Researcher: The target is makorin (MKRN), an E3 ubiquitin-protein ligase from Arabidopsis thaliana. Its site combines helical residues with neighbouring loops, and the design is an 82-residue minibinder.

Target sequence: MSDRILCKFFVHGSCLKGENCEFSHDSKDPPNNVCTFYQKRICLYGSRCRYDHVRAASNLPLSSDSESLDRSISTTPSRHLQQQGDNNDGDKSSNVYCIHPREYPICSFAAAGDCPRGNQCPHMHGDLCNTCGKKCLHPFRPEEREEHTKECEKKQKHIEALKQSQDIECSVCLDRILSKATPGERKFGLLTECDHPFCIQCIRNWRSSAPVSGMDVNSTLRACPICRKLSYFVVPSVVWYSSPEEKKEIIDIYKAKLRSIDCKHFNFGNGNCPFGASCFYKHAYSDGHLEEVVLRHLGSQEGETVITDSIRLSEFLGGLQIF

Starting binder: SKVKIVVTVEGDPEELKRIALSLRVNARASMLKVEVTIETDGTTITVKVEGSPQKVYWFRMLLESIAKTYGAQVTVVEIEVE

The predicted pose of the binder on its target:
Amino acid sequence: MSDRILCKFFVHGSCLKGENCEFSHDSKDPPNNVCTFYQKRICLYGSRCRYDHVRAASNLPLSSDSESLDRSISTTPSRHLQQQGDNNDGDKSSNVYCIHPREYPICSFAAAGDCPRGNQCPHMHGDLCNTCGKKCLHPFRPEEREEHTKECEKKQKHIEALKQSQDIECSVCLDRILSKATPGERKFGLLTECDHPFCIQCIRNWRSSAPVSGMDVNSTLRACPICRKLSYFVVPSVVWYSSPEEKKEIIDIYKAKLRSIDCKHFNFGNGNCPFGASCFYKHAYSDGHLEEVVLRHLGSQEGETVITDSIRLSEFLGGLQIF
Amino acid sequence: SKVKIVVTVEGDPEELKRIALSLRVNARASMLKVEVTIETDGTTITVKVEGSPQKVYWFRMLLESIAKTYGAQVTVVEIEVE
């Protein structure tokens, strides 16, 4: 903008908004951006104001009642503040009503949880967020209210999940999983087909073990050590679930992460994935199109844990042609 | 048919106490006949497992996984098939 005003905080190296700042970070732009709210004694920003807190000497109604000025001067309108300063401000103070409600800041102390001034605070207090209990919801910025509500509920849901997860013990080592020494150790290893809790290290150690002679490798290593139900993948999570819906959500997020990674066993159609349709990795051919899983759809509606291998439509049709 | 195995686990005395506890808990959950004895020096435990072949071999794999978690060494001393 050809008429941008230089950011006061940028000049002093204290602007935290960076590229999102409404003011110029070009030192060539004009520096004087007089705060009209300060001149009317209603600026709520104090030392954090982006505008300069100076008296407007050339047009200052306070110094001379002066601002009441339609060109005819004198009596009526806007410059009546010249005489009594404060008591005549109403007529032109209402025109300073361009203090848009959205531009009022809320008190940062109240927004953080506790304002030491309480009801005597000169700053506007935000509306109470029922989730976090802080007066942080700006009354006139619905987009900020919605954004806070989403993030606050997400954070609270995570905190509650952590609390519910505190007492859960690994079925192998019997330690409380969230009491382990490092963040990397404080993870569950979820199995899709059962609800037995494991720390991530114990279930990975189980799956990396050599099978005892006489036992099938896949059915042994992919089975739960406790109940022996097959689960082809271990899903890492920092929280445990309280419901099947929460379990599904954790699994679906992990699946989404893995779908962007090509399956090394499928190898672009040149190899055989031992996990078939249950594989979380991407099964894409060299040209990028995805492998179709026809028989899995028919079987997975009834026995997802029973179908261990998938076949492609072309293989199915090829077998029929042999007959 | 029955399989009986005898396994020794060597390791740090405090870790062996945790291993022994875990083995007893998991043996009860698996409904296996399992005896766990902590040897006098505290650096070895002896585990005797008896049951169907599938259950005994499954428990051996679980035992090895638990021992690996605590850095303990596992040795199969005896295997007897009835």

How do they meet?

Modeller: All structures and outcomes here are computed predictions, not assay results. The binder's first helix lies along the target's S171 to L174 loop. Its second helix covers target W206 and the surrounding loops.

Researcher: Does the T69V candidate outperform the start at binding?

Modeller: No, it is predicted to underperform. Binder T69, in the second helix, rests against target C202. Valine swaps its hydroxyl for a methyl, but there is no reliable pose to explain the drop.

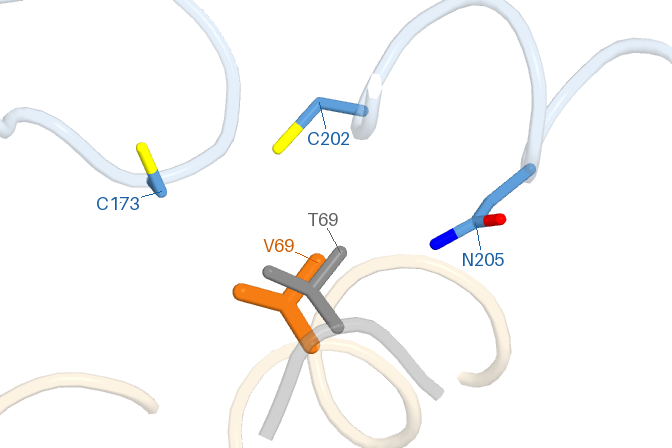
T69V near target C173, C202 and N205, with the old side chain gray, the new one orange and target residues blue. Each close-up shows one of several predicted models, with close polar atoms joined by dashes; the discussion ignores those that don't recur across predictions.

Researcher: True or false: relative to the start, K55Q would favor binding.

Modeller: False; predicted binding is about the same. Binder K55, in the second helix, only grazes target R228, so there may be little to lose. The glutamine's placement is uncertain.

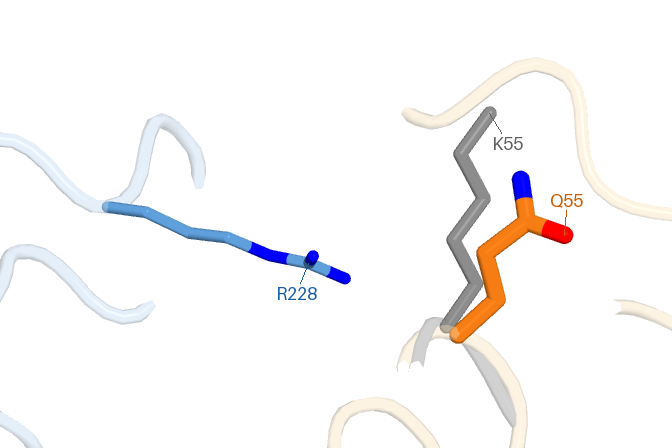
K55Q beside target R228, with the old binder laid onto the new pose.

Researcher: What is the predicted effect of T69M on binding?

Modeller: Neutral, so the start stays. Methionine keeps target C202 and reaches Q201 and N205. Elsewhere, binder M31 gains contacts with target I226 to R228, while binder W58 loses target P225 and binder M61 loses target V212. These changes may cancel.

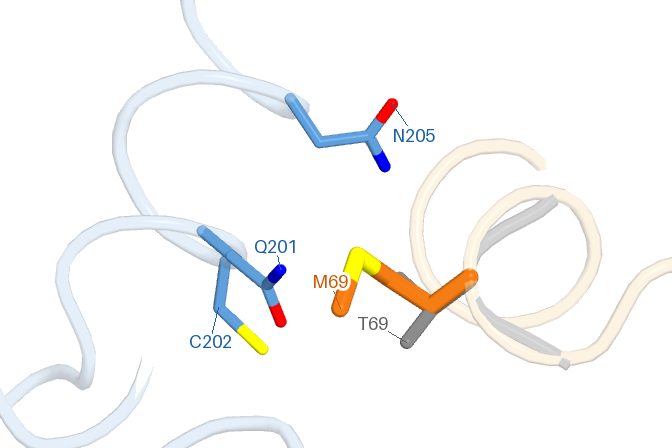
T69M with target Q201, C202 and N205, the old binder overlaid on the new pose.

Researcher: Does K55E enhance binding?

Modeller: Yes, predicted binding improves, making this the best design so far. Where lysine barely met target R228, glutamate forms a salt bridge. Turning a like-charged pair into an attractive one probably explains the gain.

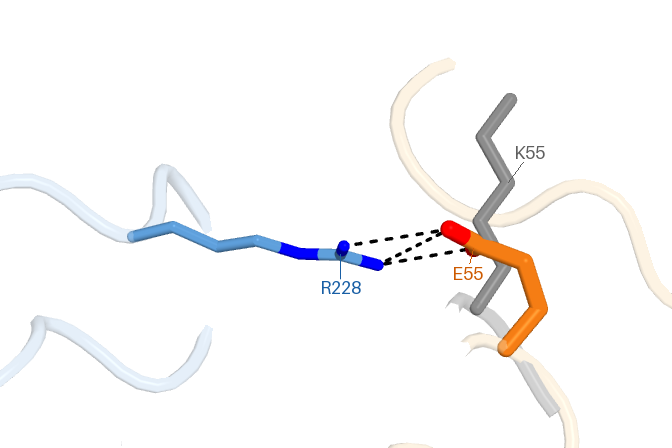
K55E beside target R228.

Researcher: With E55 carried forward, does N26I+Y70V outperform the best design so far?

Modeller: No, it is predicted to underperform badly. In the E55 design, binder N26 in the first helix hydrogen-bonds to the backbone of target V172. Binder Y70 in the second lies against target C173 and hydrogen-bonds to D175. Neither new side chain can make such bonds, a plausible cost, but the pose is unreliable and the replacements cannot be judged separately.

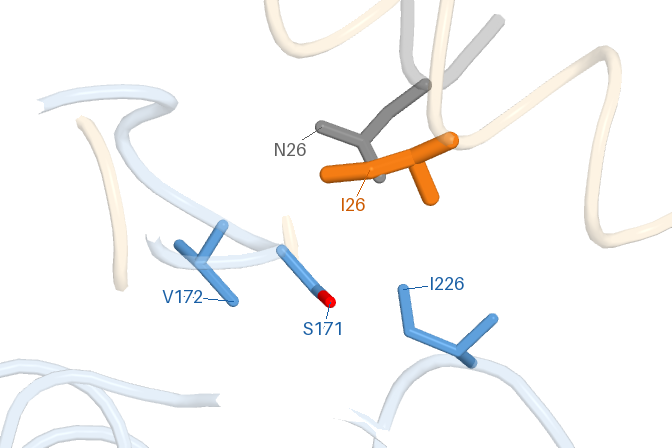
N26I near target S171, V172 and I226.

Researcher: True or false: R18N+W58H would favor binding.

Modeller: False; it is expected to disfavor binding strongly. Binder R18, in the first helix, only brushes target D175. Binder W58, in the second, nestles among target W206, M215, T220, P225 and R228 and hydrogen-bonds to the P225 backbone. Histidine may be too small to fill that space, though no dependable pose emerges and R18N could contribute.

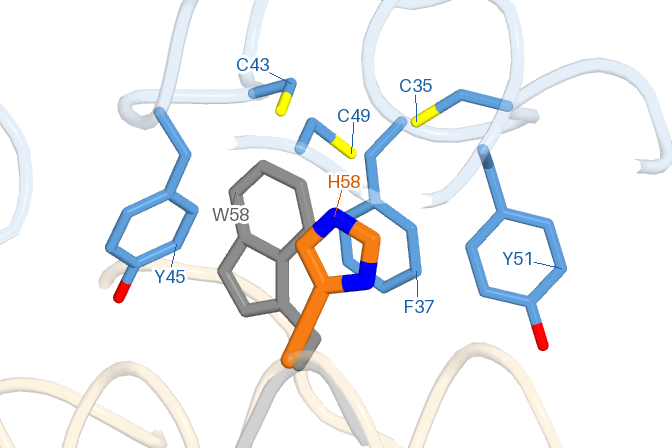
W58H with target C35, F37, C43, Y45, C49 and Y51, the old binder overlaid on the new pose.

Researcher: What is the effect of N26S+W58D on binding?

Modeller: Strongly negative in the prediction, with no trustworthy pose. Serine may fall short of the target V172 backbone, and aspartate puts a small, charged group where tryptophan covered a largely nonpolar surface. Either could be responsible.

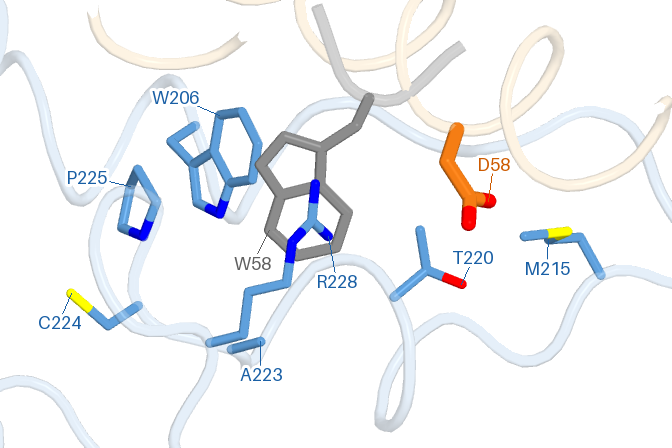
W58D among target W206, M215, T220, P225 and R228.

Researcher: Does N26T+S30A enhance binding?

Modeller: Yes, predicted binding improves greatly, and both replacements join E55. In the binder's first helix, T26 hydrogen-bonds to the backbone of target S171, where asparagine used V172. Binder S30 had no steady partner, whereas alanine sits against target I226. A small nonpolar group plausibly suits that isoleucine, but neither replacement can take sole credit.

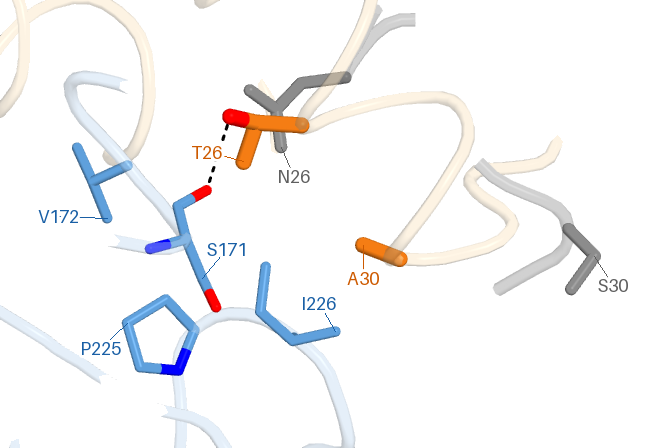
N26T+S30A with target S171, V172, P225 and I226, the old binder overlaid on the new pose.

Researcher: Does A30S+I66M outperform that design?

Modeller: No, its computed binding is far worse. Serine gives up the contact with target I226, while methionine, in the second helix, touches target V172 as isoleucine did. The binder shifts, and its T26 loses the bond to target S171. This fits a preference for alanine at binder position 30, although I66M may also matter.

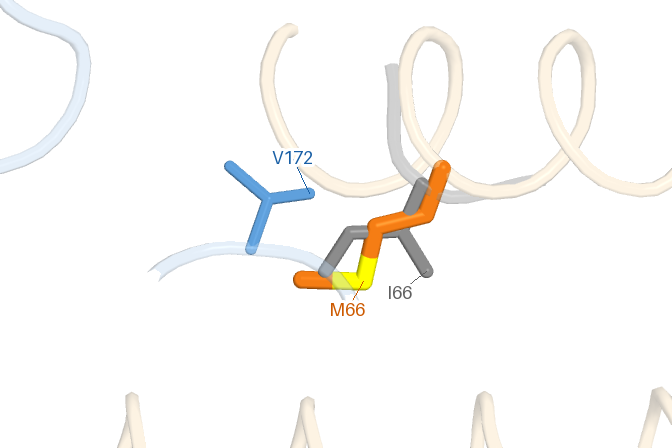
I66M beside target V172, with the old binder laid onto the new pose.

Researcher: True or false: Y70Q would favor binding.

Modeller: False; it is predicted to disfavor binding sharply. Tyrosine lies against target C173 and hydrogen-bonds to its backbone, while glutamine hardly reaches it. The pose moves, and binder V25, T26 and A30 lose their contacts with target L174, S171 and I226, respectively. The rigid ring and its hydroxyl seem to help seat the whole binder.

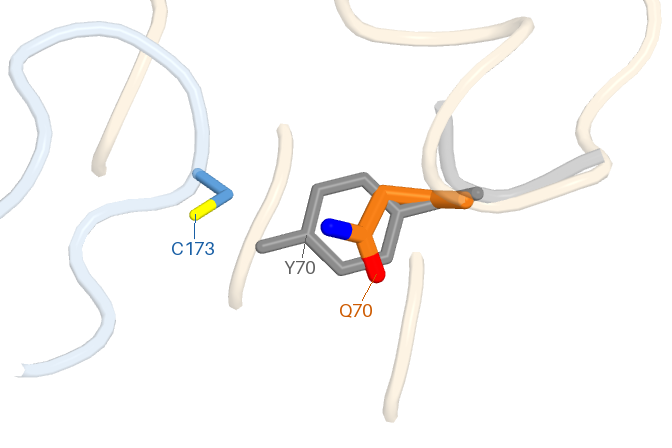
Y70Q beside target C173, with the old binder laid onto the new pose.

Researcher: What is the predicted effect of L21H+S65L on binding?

Modeller: Positive, and both are carried forward. In the first helix, histidine only skims target L174, which leucine pressed against. In the second, binder S65 touched target W206 and hydrogen-bonded to its backbone; L65 trades that bond for broader packing across target V172, N205 and W206. Nearby, binder I66, K68 and T69 lose contact with target V172, S208 and C202, respectively. The added nonpolar coverage may outweigh these losses, but neither replacement appears alone.

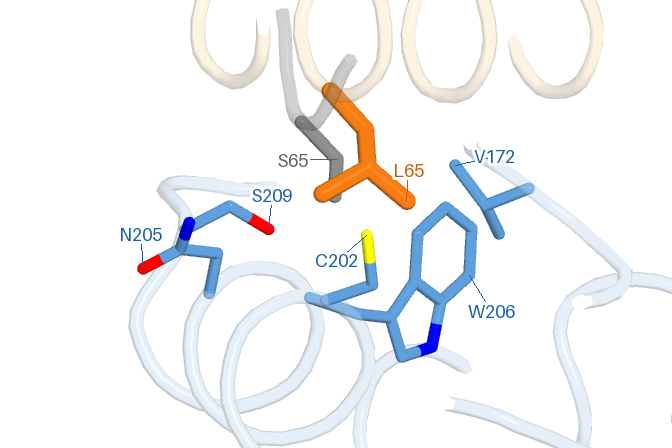
S65L among target V172, C202, N205, W206 and S209.

Researcher: Does A30H+L65S enhance binding?

Modeller: No, it greatly reduces predicted binding and leaves the pose uncertain. Histidine may crowd target I226 where alanine fitted, and serine probably cannot match leucine's spread over target V172, N205 and W206. Earlier designs hold a pose with S65, which casts suspicion on H30 without isolating it.

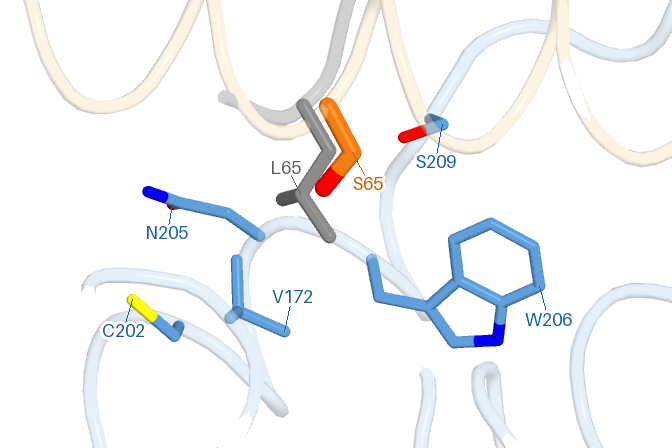
L65S among target V172, C202, N205, W206 and S209.

Researcher: Does K68N outperform the best design so far?

Modeller: No, they are predicted to perform alike, so lysine stays. Binder K68, in the second helix, leans on target N205, while asparagine finds no lasting partner. That contact appears dispensable.

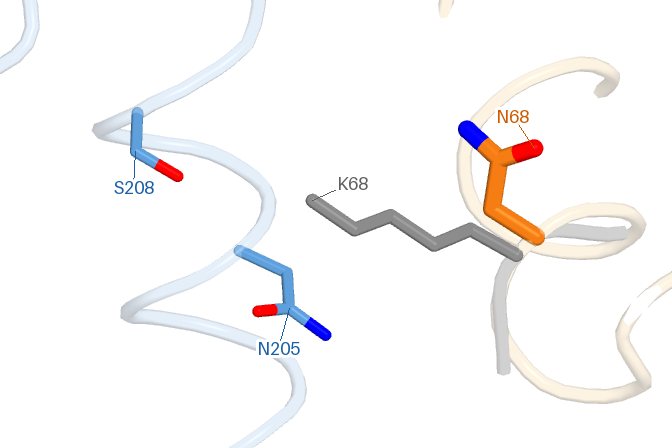
K68N near target N205 and S208.

Researcher: True or false: S22L would favor binding.

Modeller: False; modelled binding is much worse. Binder S22, in the first helix, hydrogen-bonds to the backbone of target V172 and tucks against L174. Leucine lacks the hydroxyl and may be too bulky there, though no reliable pose confirms this.

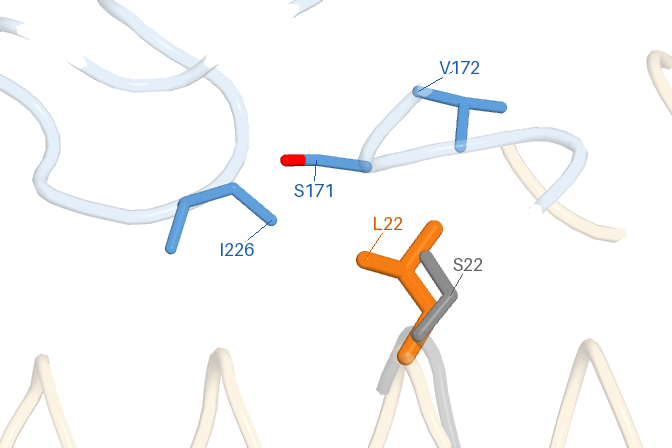
S22L with target S171, V172 and I226, the old binder overlaid on the new pose.

Researcher: Which design is best overall?

Modeller: The one carrying L21H+N26T+S30A+K55E+S65L. Its predicted binding is far better than the start's, and its interface is modelled with confidence.

Final binder: SKVKIVVTVEGDPEELKRIAHSLRVTARAAMLKVEVTIETDGTTITVKVEGSPQEVYWFRMLLELIAKTYGAQVTVVEIEVE

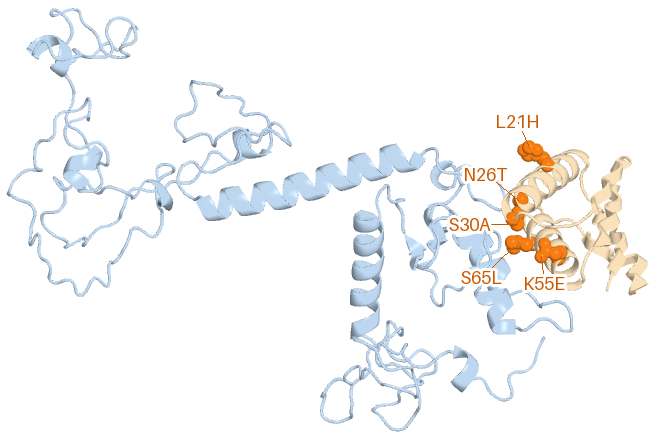
The whole final complex, with the target pale blue, the binder pale orange and side chains that differ from the start as orange spheres.

Researcher: What does this target want from a binder?

Modeller: The predictions favor a nonpolar second-helix face, with binder W58, M61, L62 and L65 around target W206, and binder Y57 against target V212 and M215. At its flanks, they favor binder E55 opposite target R228 and binder Y70 reaching the backbone of target C173.

On the first helix, they favor small hydroxyl side chains, binder S22 and T26, bonding to the backbone of target V172 and S171, and a compact A30 against target I226. Binder V25 also covers target L174, and binder R18 forms a salt bridge with target D175.

They disfavor leucine at binder position 22, valine at 69 and glutamine at 70, while tolerating asparagine at 68 and methionine at 69. With less certainty, since those replacements come in pairs, they also argue against shrinking W58, placing isoleucine at 26, or making position 30 polar or bulky.